# Reading a nanobody's interface with SKA1

The target is SKA complex subunit 1 (SKA1) from amniotes, part of a complex that helps chromosomes attach to spindle microtubules. The sequence used here may be a single domain of it.

Target sequence: MRGRLTLAQINTTLQALHAAAASKYKILHQNPKSMPTAVCSLYHRFQEEETKETKGEIFVVEADLKEFTQLKMDKRFHTILNVLRHCQRVREVRGGRLVRYVLC

The binder is a 120-residue nanobody.

Starting design: QVQLQESGGGLVQAGGSLRLSCAASGSISSFDVMGWYRQAPGKQRELVAHSTIGGTTFYADSVKGRFTISRDNAKNTVYLQMNSLKPEDTAVYYCNAFYLSRSRRPHEYWGQGTQVTVSS

In silico complex, binder last:
Amino acid sequence: MRGRLTLAQINTTLQALHAAAASKYKILHQNPKSMPTAVCSLYHRFQEEETKETKGEIFVVEADLKEFTQLKMDKRFHTILNVLRHCQRVREVRGGRLVRYVLC
Amino acid sequence: QVQLQESGGGLVQAGGSLRLSCAASGSISSFDVMGWYRQAPGKQRELVAHSTIGGTTFYADSVKGRFTISRDNAKNTVYLQMNSLKPEDTAVYYCNAFYLSRSRRPHEYWGQGTQVTVSS
């Protein structure tokens, strides 16, 4: 663990990644015809972000973290993501100017 | 086993208020999303509001400004405060709870529903 990061900070970020994923996949689990317009827009974005490389996987993007959590997308956050990638808790899938964080 | 028990429904005059409650009991101590759906006769069940454990809420356009969802995570309970009720709010209201397990599988639970009837 790097000297400025605590286990608590890393666990908080991992929990936020899970919460964002759960919020996203709850929306994807619903019938889009029964959704408010704002939720329906999220549903369609989530579908558009799917790729062959992420099919069958659970992933979030930074916009999901902004939407569903109170995390700040700052330098510390990105440092913690690098730690989570090294520990094989998160995998990155890049494509279409988008980084997808796959939860492992 | 998870059980969702709604309460607080009933008959109310237009312009009135009701507060729905849904308590979750069973083996799951927390849910990622809890919320309310409603179904009027002959219509599809529709989302009314939901609240995530992270604090994000969503409302149907037809209830924005009138309905407020809240959660008490310690009691595993979600509430729906319904103000300025209209006859078109008449429906069976269903509690819904959702979590994404560590194996990345969705788990969803429904209450049996509570009737809300708004008379003109």
């Amino acid at each position: 663990m790097r000297g400025r990061l605590t286990l608590a900070q890393i666990n908080t970020t991992l929990q936020a990644l899970h919460a964002a994923a759960a919020s996203k996949y709850k929306i994807l689990h619903q019938n889009p015809k029964s959704m408010p317009t704002a939720v329906c827009s999220l549903y369609h974005r989530f579908q558009e972000e799917e790729t062959k490389e992420t099919k069958g996987e659970i992933f979030v993007v930074e916009a999901d973290l902004k939407e569903f959590t109170q995390l700040k997308m700052d330098k510390r956050f990105h440092t913690i993501l690098n730690v989570l990638r090294h520990c094989q808790r998160v995998r990155e899938v890049r494509g279409g100017r988008l980084v997808r964080y796959v939860l492992c | 086993q998870v059980q969702l028990q709604e309460s607080g429904g009933g008959l109310v005059q237009a312009g009135g208020s009701l507060r729905l409650s849904c308590a979750a009991s069973g083996s799951i101590s927390s849910f990622d999303v809890m919320g309310w759906y409603r179904q009027a006769p002959g219509k599809q069940r529709e989302l009314v509001a939901h609240s995530t454990i992270g604090g994000t809420t969503f409302y149907a356009d037809s209830v924005k400004g009138r309905f407020t969802i809240s959660r008490d995570n310690a009691k595993n309970t979600v509430y729906l405060q319904m103000n300025s009720l209209k006859p078109e709010d008449t429906a069976v209201y269903y509690c819904n709870a959702f979590y994404l397990s560590r194996s990345r599988r969705p788990h969803e639970y429904w209450g049996q529903g509570t009737q809300v009837t708004v008379s003109s």

Numbering runs sequentially along each chain and follows no antibody scheme. The site on the target includes a helical stretch from H18 to H29, the loop residues just after it, further helical residues such as V39 and F68, and the strand residues I58 and L103, with C104 at the end of the chain. All structures and binding outcomes here come from computer prediction, and none is measured.

## 1. Y59F, L100A and R104E

In what direction, if any, would Y59F, L100A and R104E together move binding?

Prediction: Sharply downward.

In the starting design, CDR3 residue L100 rests against the target's A21 and A22 and makes a backbone hydrogen bond to H18. The binder's R104 lies against target I58 and bonds to the backbone of target C104, while its Y59 only grazes target P36. The variant has no reliable docked position. Shrinking the leucine or reversing the charge could be responsible, but these edits cannot be separated.

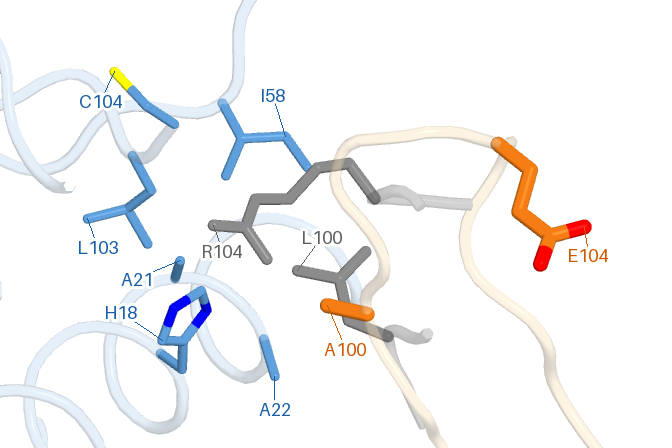
L100A and R104E near target H18, A21, A22, I58 and C104, with old side chains gray, new ones orange and target residues blue. Throughout, dashed lines are the polar contacts of just the one model drawn; only those that persist from model to model count as bonds in the text.

## 2. F58R, L100E and R104H

Which tag fits the variant with F58R, L100E and R104H: better, worse or tie?

Prediction: Worse, by a wide margin.

The binder's F58, in CDR2, sits against the target's V39, L42 and F68. This design puts charges in place of both F58 and L100, shortens residue 104, and cannot be placed with confidence. Charges on nonpolar surfaces are a plausible cost, though no single edit can be blamed.

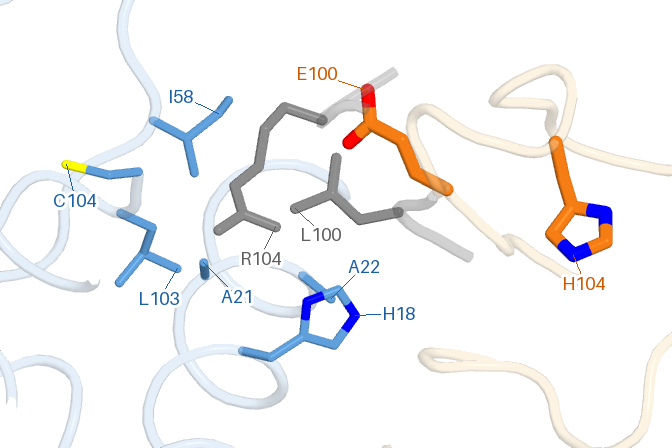
L100E and R104H laid onto the earlier pose, near target H18, A21, A22, I58 and C104.

## 3. F98Y

Is F98Y a good idea or a bad idea for binding?

Prediction: A bad idea; binding drops.

The binder's F98 lies along the target helix, touching A22, Y25, K26 and H29. Tyrosine keeps A22 and K26 and gains a hydrogen bond to the K26 backbone, but leaves Y25 and H29. Hydrogen bonds from binder L47 to target S34 and from binder E108 to target H29 also go. The hydroxyl seems to cost more in fit than it earns.

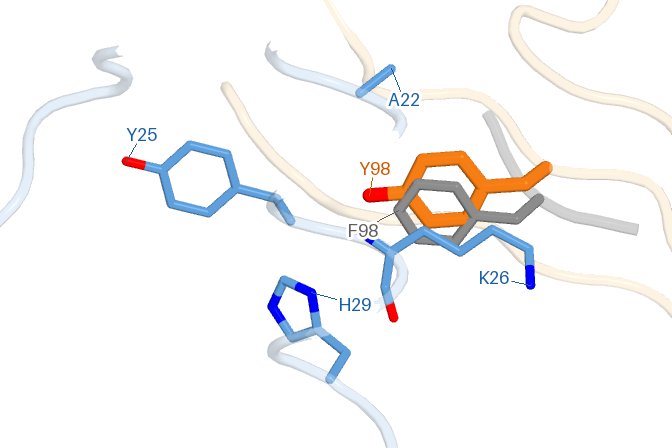
F98Y beside target A22, Y25, K26 and H29.

## 4. E108S

Is the E108S variant a stronger binder?

Prediction: No, it is far weaker.

In CDR3, E108 forms a salt bridge with the target's K26 and a hydrogen bond with H29. Serine is short and uncharged, and with it no dependable complex emerges. The likely lesson is that this lysine needs an acidic partner.

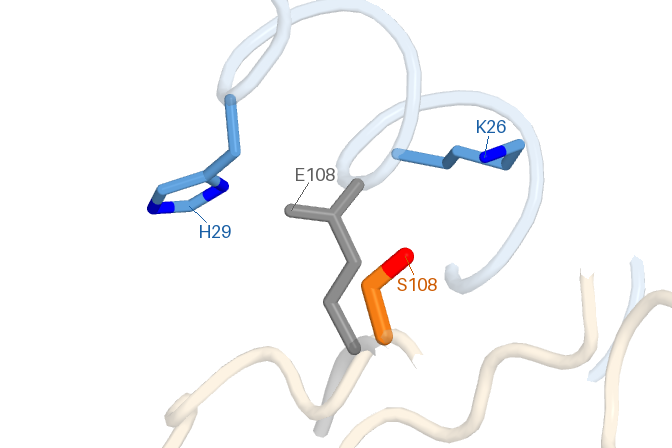
E108S beside target K26 and H29.

## 5. L100H

True or false: relative to the best design so far, L100H would favor binding.

Prediction: False; it would strongly disfavor binding.

This edit alone leaves the docking uncertain. Leucine covers the target's A21 and A22, whose methyl groups offer no hydrogen bonds to a polar ring. Histidine probably suits that surface in neither shape nor chemistry.

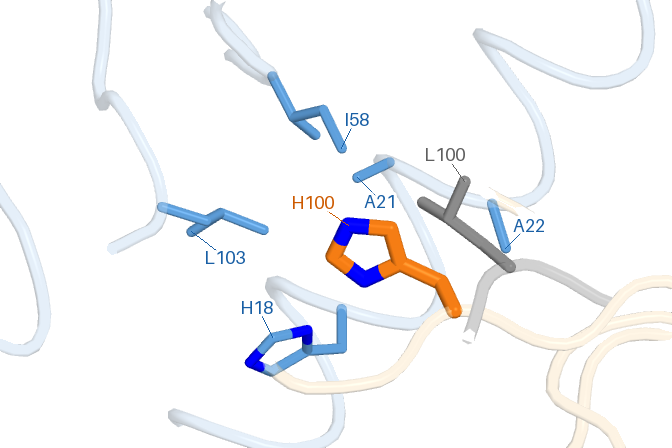
L100H among target H18, A21, A22, I58 and L103.

## 6. T56L

Compared with the best design so far, does the T56L version have improved binding?

Prediction: No, binding declines.

Threonine and leucine at this CDR2 position both touch the target's F68, so the larger side chain finds no new partner. Meanwhile, the binder's F98 and E108 lose contact with target H29. The added bulk may shift the whole nanobody a little.

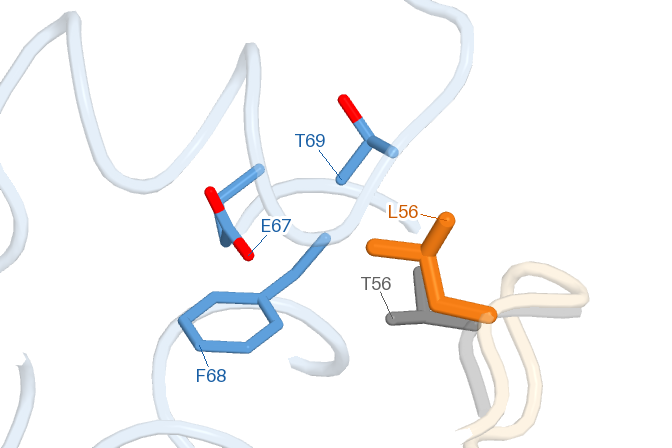
T56L near target E67, F68 and T69.

## 7. G54W, L100N and E108S

Which way, if any, would G54W, L100N and E108S move binding?

Prediction: Steeply downward.

The binder's G54 has no consistent contact with the target, and the variant yields no trustworthy pose in which to judge tryptophan. E108S, which removes the salt bridge to target K26, is already very damaging alone, so we learn little about the other edits.

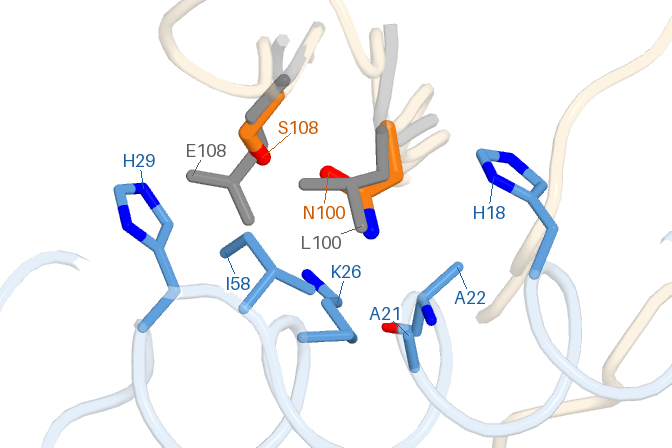
L100N and E108S laid onto the earlier pose, near target H18, A21, A22, K26 and H29.

## 8. L100I

Better, worse or tie: how would you tag L100I?

Prediction: Worse.

Isoleucine touches the target's A22 and Y25, giving up A21 and the backbone bond to H18. Elsewhere, binder F58 leaves target L42 and F68, and binder E108 loses its bond to target H29. A nonpolar side chain preserves a docked complex, but branching next to the backbone apparently seats the loop less well.

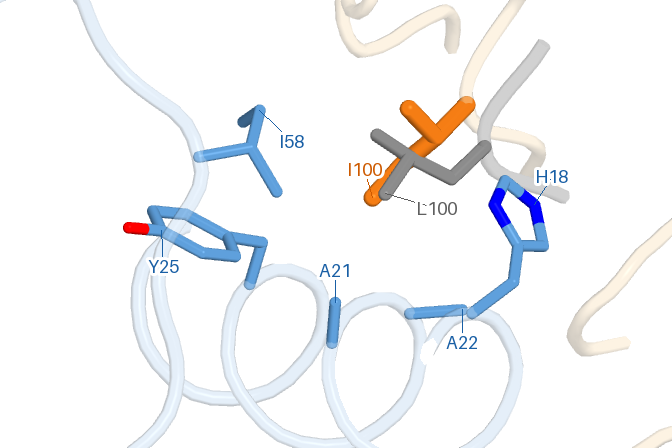
L100I among target H18, A21, A22, Y25 and I58.

## 9. L100N

What about L100N by itself: good idea or bad?

Prediction: Bad; binding falls a long way.

Asparagine is close to leucine in size, yet the nanobody now finds no convincing position on the target. Together with the histidine result, this suggests that the surface at target A21 and A22 needs a hydrophobic partner.

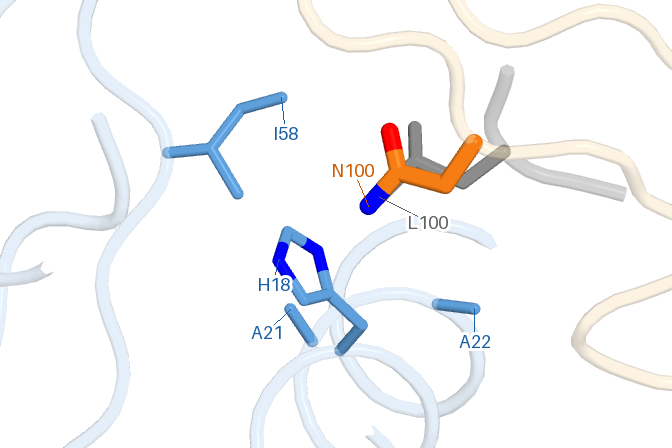
L100N near target H18, A21, A22 and I58.

## 10. D32G

Does D32G make a stronger binder?

Prediction: No, a weaker one.

In CDR1, D32 leans on the target's A22, which glycine hardly reaches. Binder T56 also parts from target F68, and binder L47 loses its backbone bond to target S34. Lost packing and a more flexible loop may both contribute.

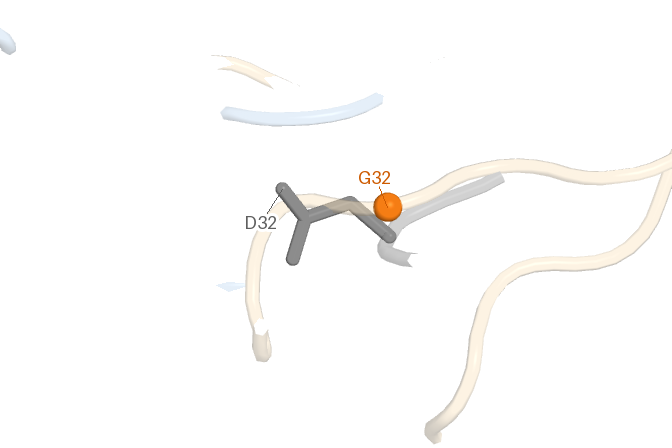
D32G, with the old binder laid onto the new pose and no target residue close enough to draw.

## 11. D32N, V33N and L100M

True or false: D32N, V33N and L100M together would favor binding.

Prediction: False; they would disfavor it.

The binder's N32 makes no lasting contact, and its residue 33 trades packing against target K26 for a hydrogen bond with S23. Methionine at 100 reaches target A22, Y25 and I58 but loses A21 and the bond to H18. Binder H50 gains contact with K26, while the L47 bond to target S34 goes. The new contacts apparently fail to repay the losses, whichever edit matters most.

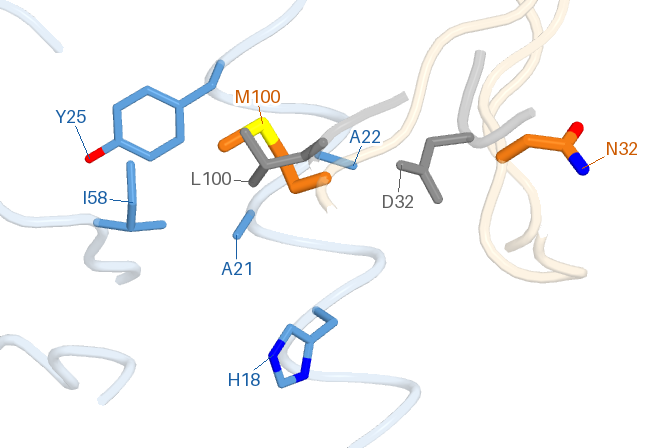
L100M and D32N, with target H18, A21, A22, Y25 and I58.

## 12. P106F

Set against the best design so far, does P106F improve binding?

Prediction: Yes, binding improves.

Proline at this CDR3 position only brushes the target's H29. Phenylalanine reaches target Y25 and I58, bridging the helix and a strand. Covering that nonpolar surface plausibly outweighs the loss of the backbone bond between binder L47 and target S34. P106F is carried forward in the new best design so far.

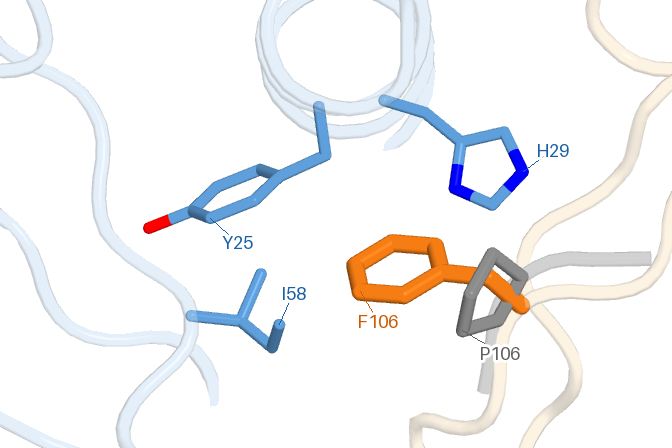
P106F beside target Y25, H29 and I58.

## 13. Y59W, F98Q and L100I

In what direction, if any, would Y59W, F98Q and L100I take binding?

Prediction: Far downward.

Before these edits, binder F98 touches target A22 and K26, L100 touches target H18 and I58, and Y59 skims target P36. Afterward, the arrangement of the chains is unresolved. L100I already hurts in the starting design, and replacing the ring at 98 with an amide may add to that, but the shares are unknown.

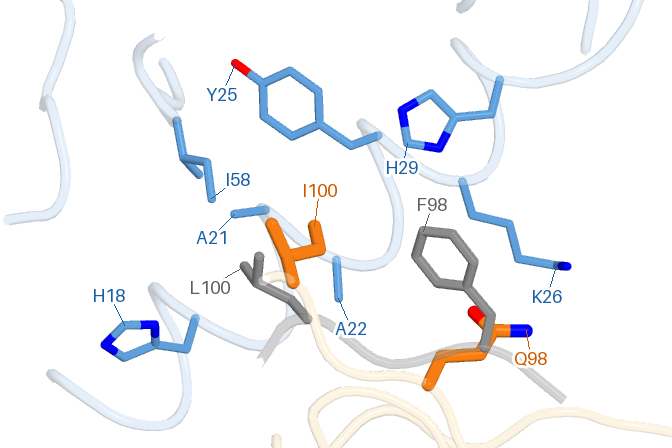
L100I and F98Q near target H18, A22, Y25, K26 and I58.

## 14. R104Y

Does R104Y earn the tag better, worse or tie?

Prediction: Better.

In the best design so far, binder R104 forms a salt bridge with target E57, touches I58 and bonds to the L103 backbone. Tyrosine gives up the salt bridge, lies against target I58, L103 and C104, and bonds to the C104 backbone instead. Binder L100 also regains target A21. This patch seems to reward nonpolar coverage more than charge pairing. R104Y is kept alongside P106F.

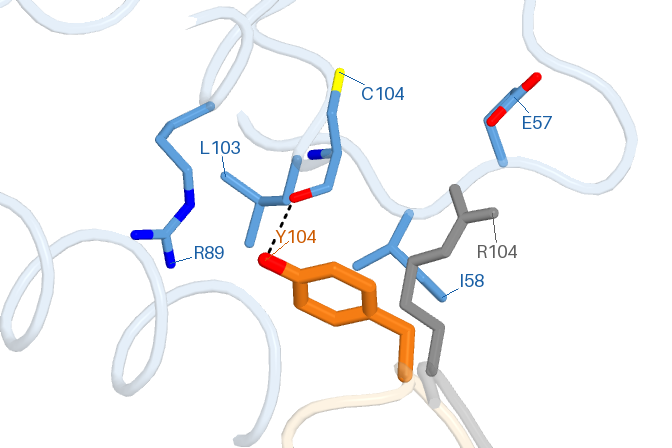
R104Y among target E57, I58, R89, L103 and C104.

## 15. E108D

And E108D: good idea or bad idea for binding?

Prediction: Neither, really. Binding holds about steady.

The shorter aspartate still forms the salt bridge with target K26, although the binder's Y37 loses its hydrogen bond to that lysine. Given the serine result, charge appears to matter more here than length. The best design so far retains E108.

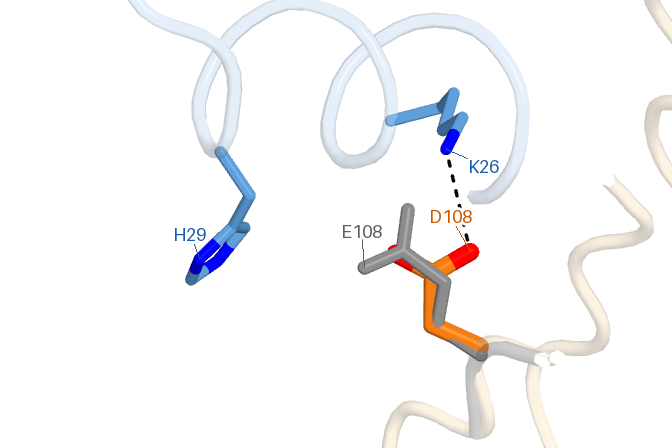
E108D beside target K26 and H29.

## 16. F98G

Is the F98G variant a stronger binder?

Prediction: No, it is much weaker.

Glycine removes the ring that lies against the target's A22 and K26, and no credible binding mode remains. Since tyrosine also falls short, this position seems to need both the bulk and the nonpolar tip of phenylalanine.

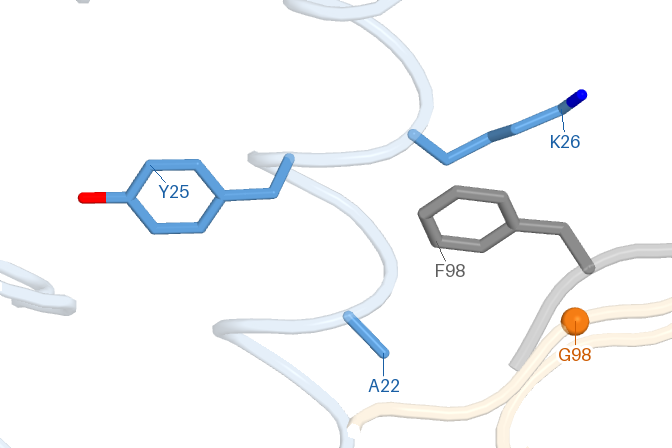
F98G near target A22, Y25 and K26.

## 17. F58V, Y104L and E108D

True or false: relative to the best design so far, F58V, Y104L and E108D would favor binding.

Prediction: True.

On the binder, V58 keeps target V39 and adds P36, releasing I27, L42 and F68. L104 stays against target L103 and C104, without tyrosine's hydrogen bond or its contact with target I58. D108 preserves the salt bridge to target K26.

The effects spread further. Framework residue D61 now touches target T37 and bonds to its backbone, while binder L100 picks up target I58 and loses A21, A22 and the bond to H18. The smaller side chains may let the nanobody settle differently. E108D alone is about neutral, and neither other edit is isolated, so credit goes to the combination. All three are carried forward.

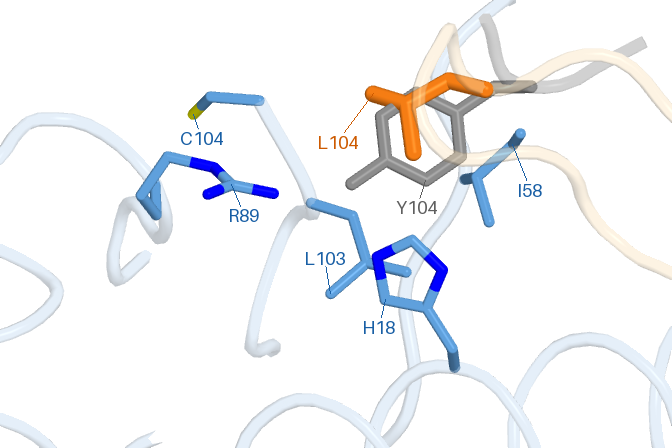
Y104L near target H18, I58, R89, L103 and C104.

## 18. F106L

Compared with the best design so far, does the F106L version bind better?

Prediction: No, binding declines.

The binder's F106 spans target Y25, H29 and I58, whereas leucine holds only Y25. Binder D61 also lets go of target T37. There are gains, as binder Y37 meets target Q30, F98 meets Y25 and L100 recovers its bond to H18, but they seem not to replace the reach of the ring. F106 stays.

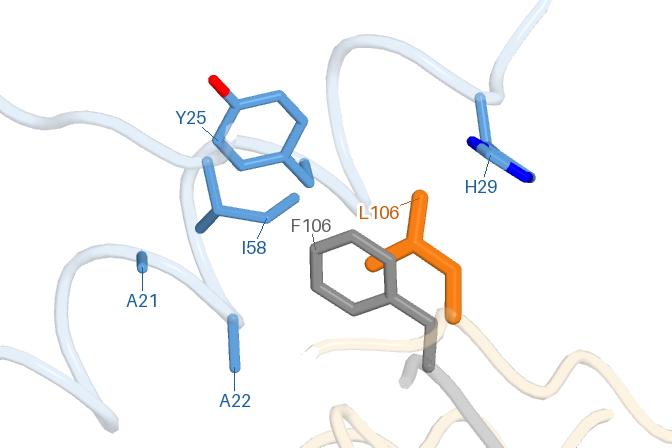
F106L beside target A21, A22, Y25, H29 and I58.

## What this target wants from a binder

The best design overall is design 17, which differs from the start by F58V, R104L, P106F and E108D. Its interface is modelled with confidence, and it is predicted to bind far better than the starting design.

Final design: QVQLQESGGGLVQAGGSLRLSCAASGSISSFDVMGWYRQAPGKQRELVAHSTIGGTTVYADSVKGRFTISRDNAKNTVYLQMNSLKPEDTAVYYCNAFYLSRSLRFHDYWGQGTQVTVSS

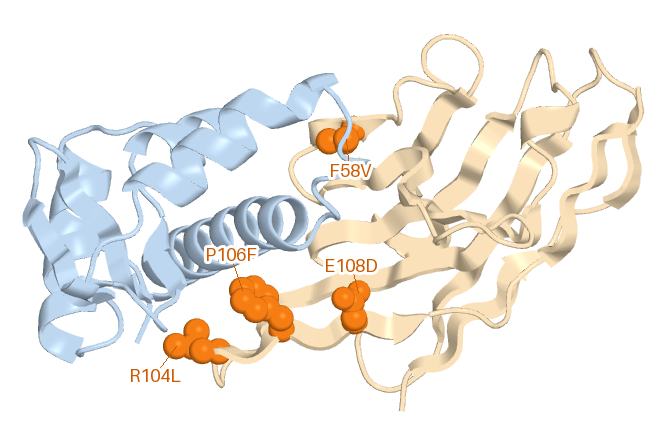
The final complex, with the target pale blue, the binder pale orange and the side chains that differ from the start as orange spheres.

The predictions favor an interface carried largely by CDR3. Target K26 wants an acid at binder position 108, either glutamate or aspartate, and also bonds to the binder's N96. Phenylalanine is preferred at 98, against target A22, K26 and H29, and at 106, across target Y25, H29 and I58. Leucine is the best residue tried at 100, where it finishes against target H18 and I58.

Around this core, the predictions favor tyrosine or, in combination, leucine at binder position 104, covering target L103 and C104. Valine at binder position 58 suits target P36 and V39 within that same combination. The binder's D32 and T56 are best left in place, and its framework residues Y37, Q44 and D61 supply hydrogen bonds to target Q30, N31 and T37.

The predictions argue against polar side chains or isoleucine at 100, removing the charge at 108, removing or hydroxylating the ring at 98, and swapping the ring at 106 for leucine. They also caution against accepting a new hydrogen bond at the price of well-fitted nonpolar contact.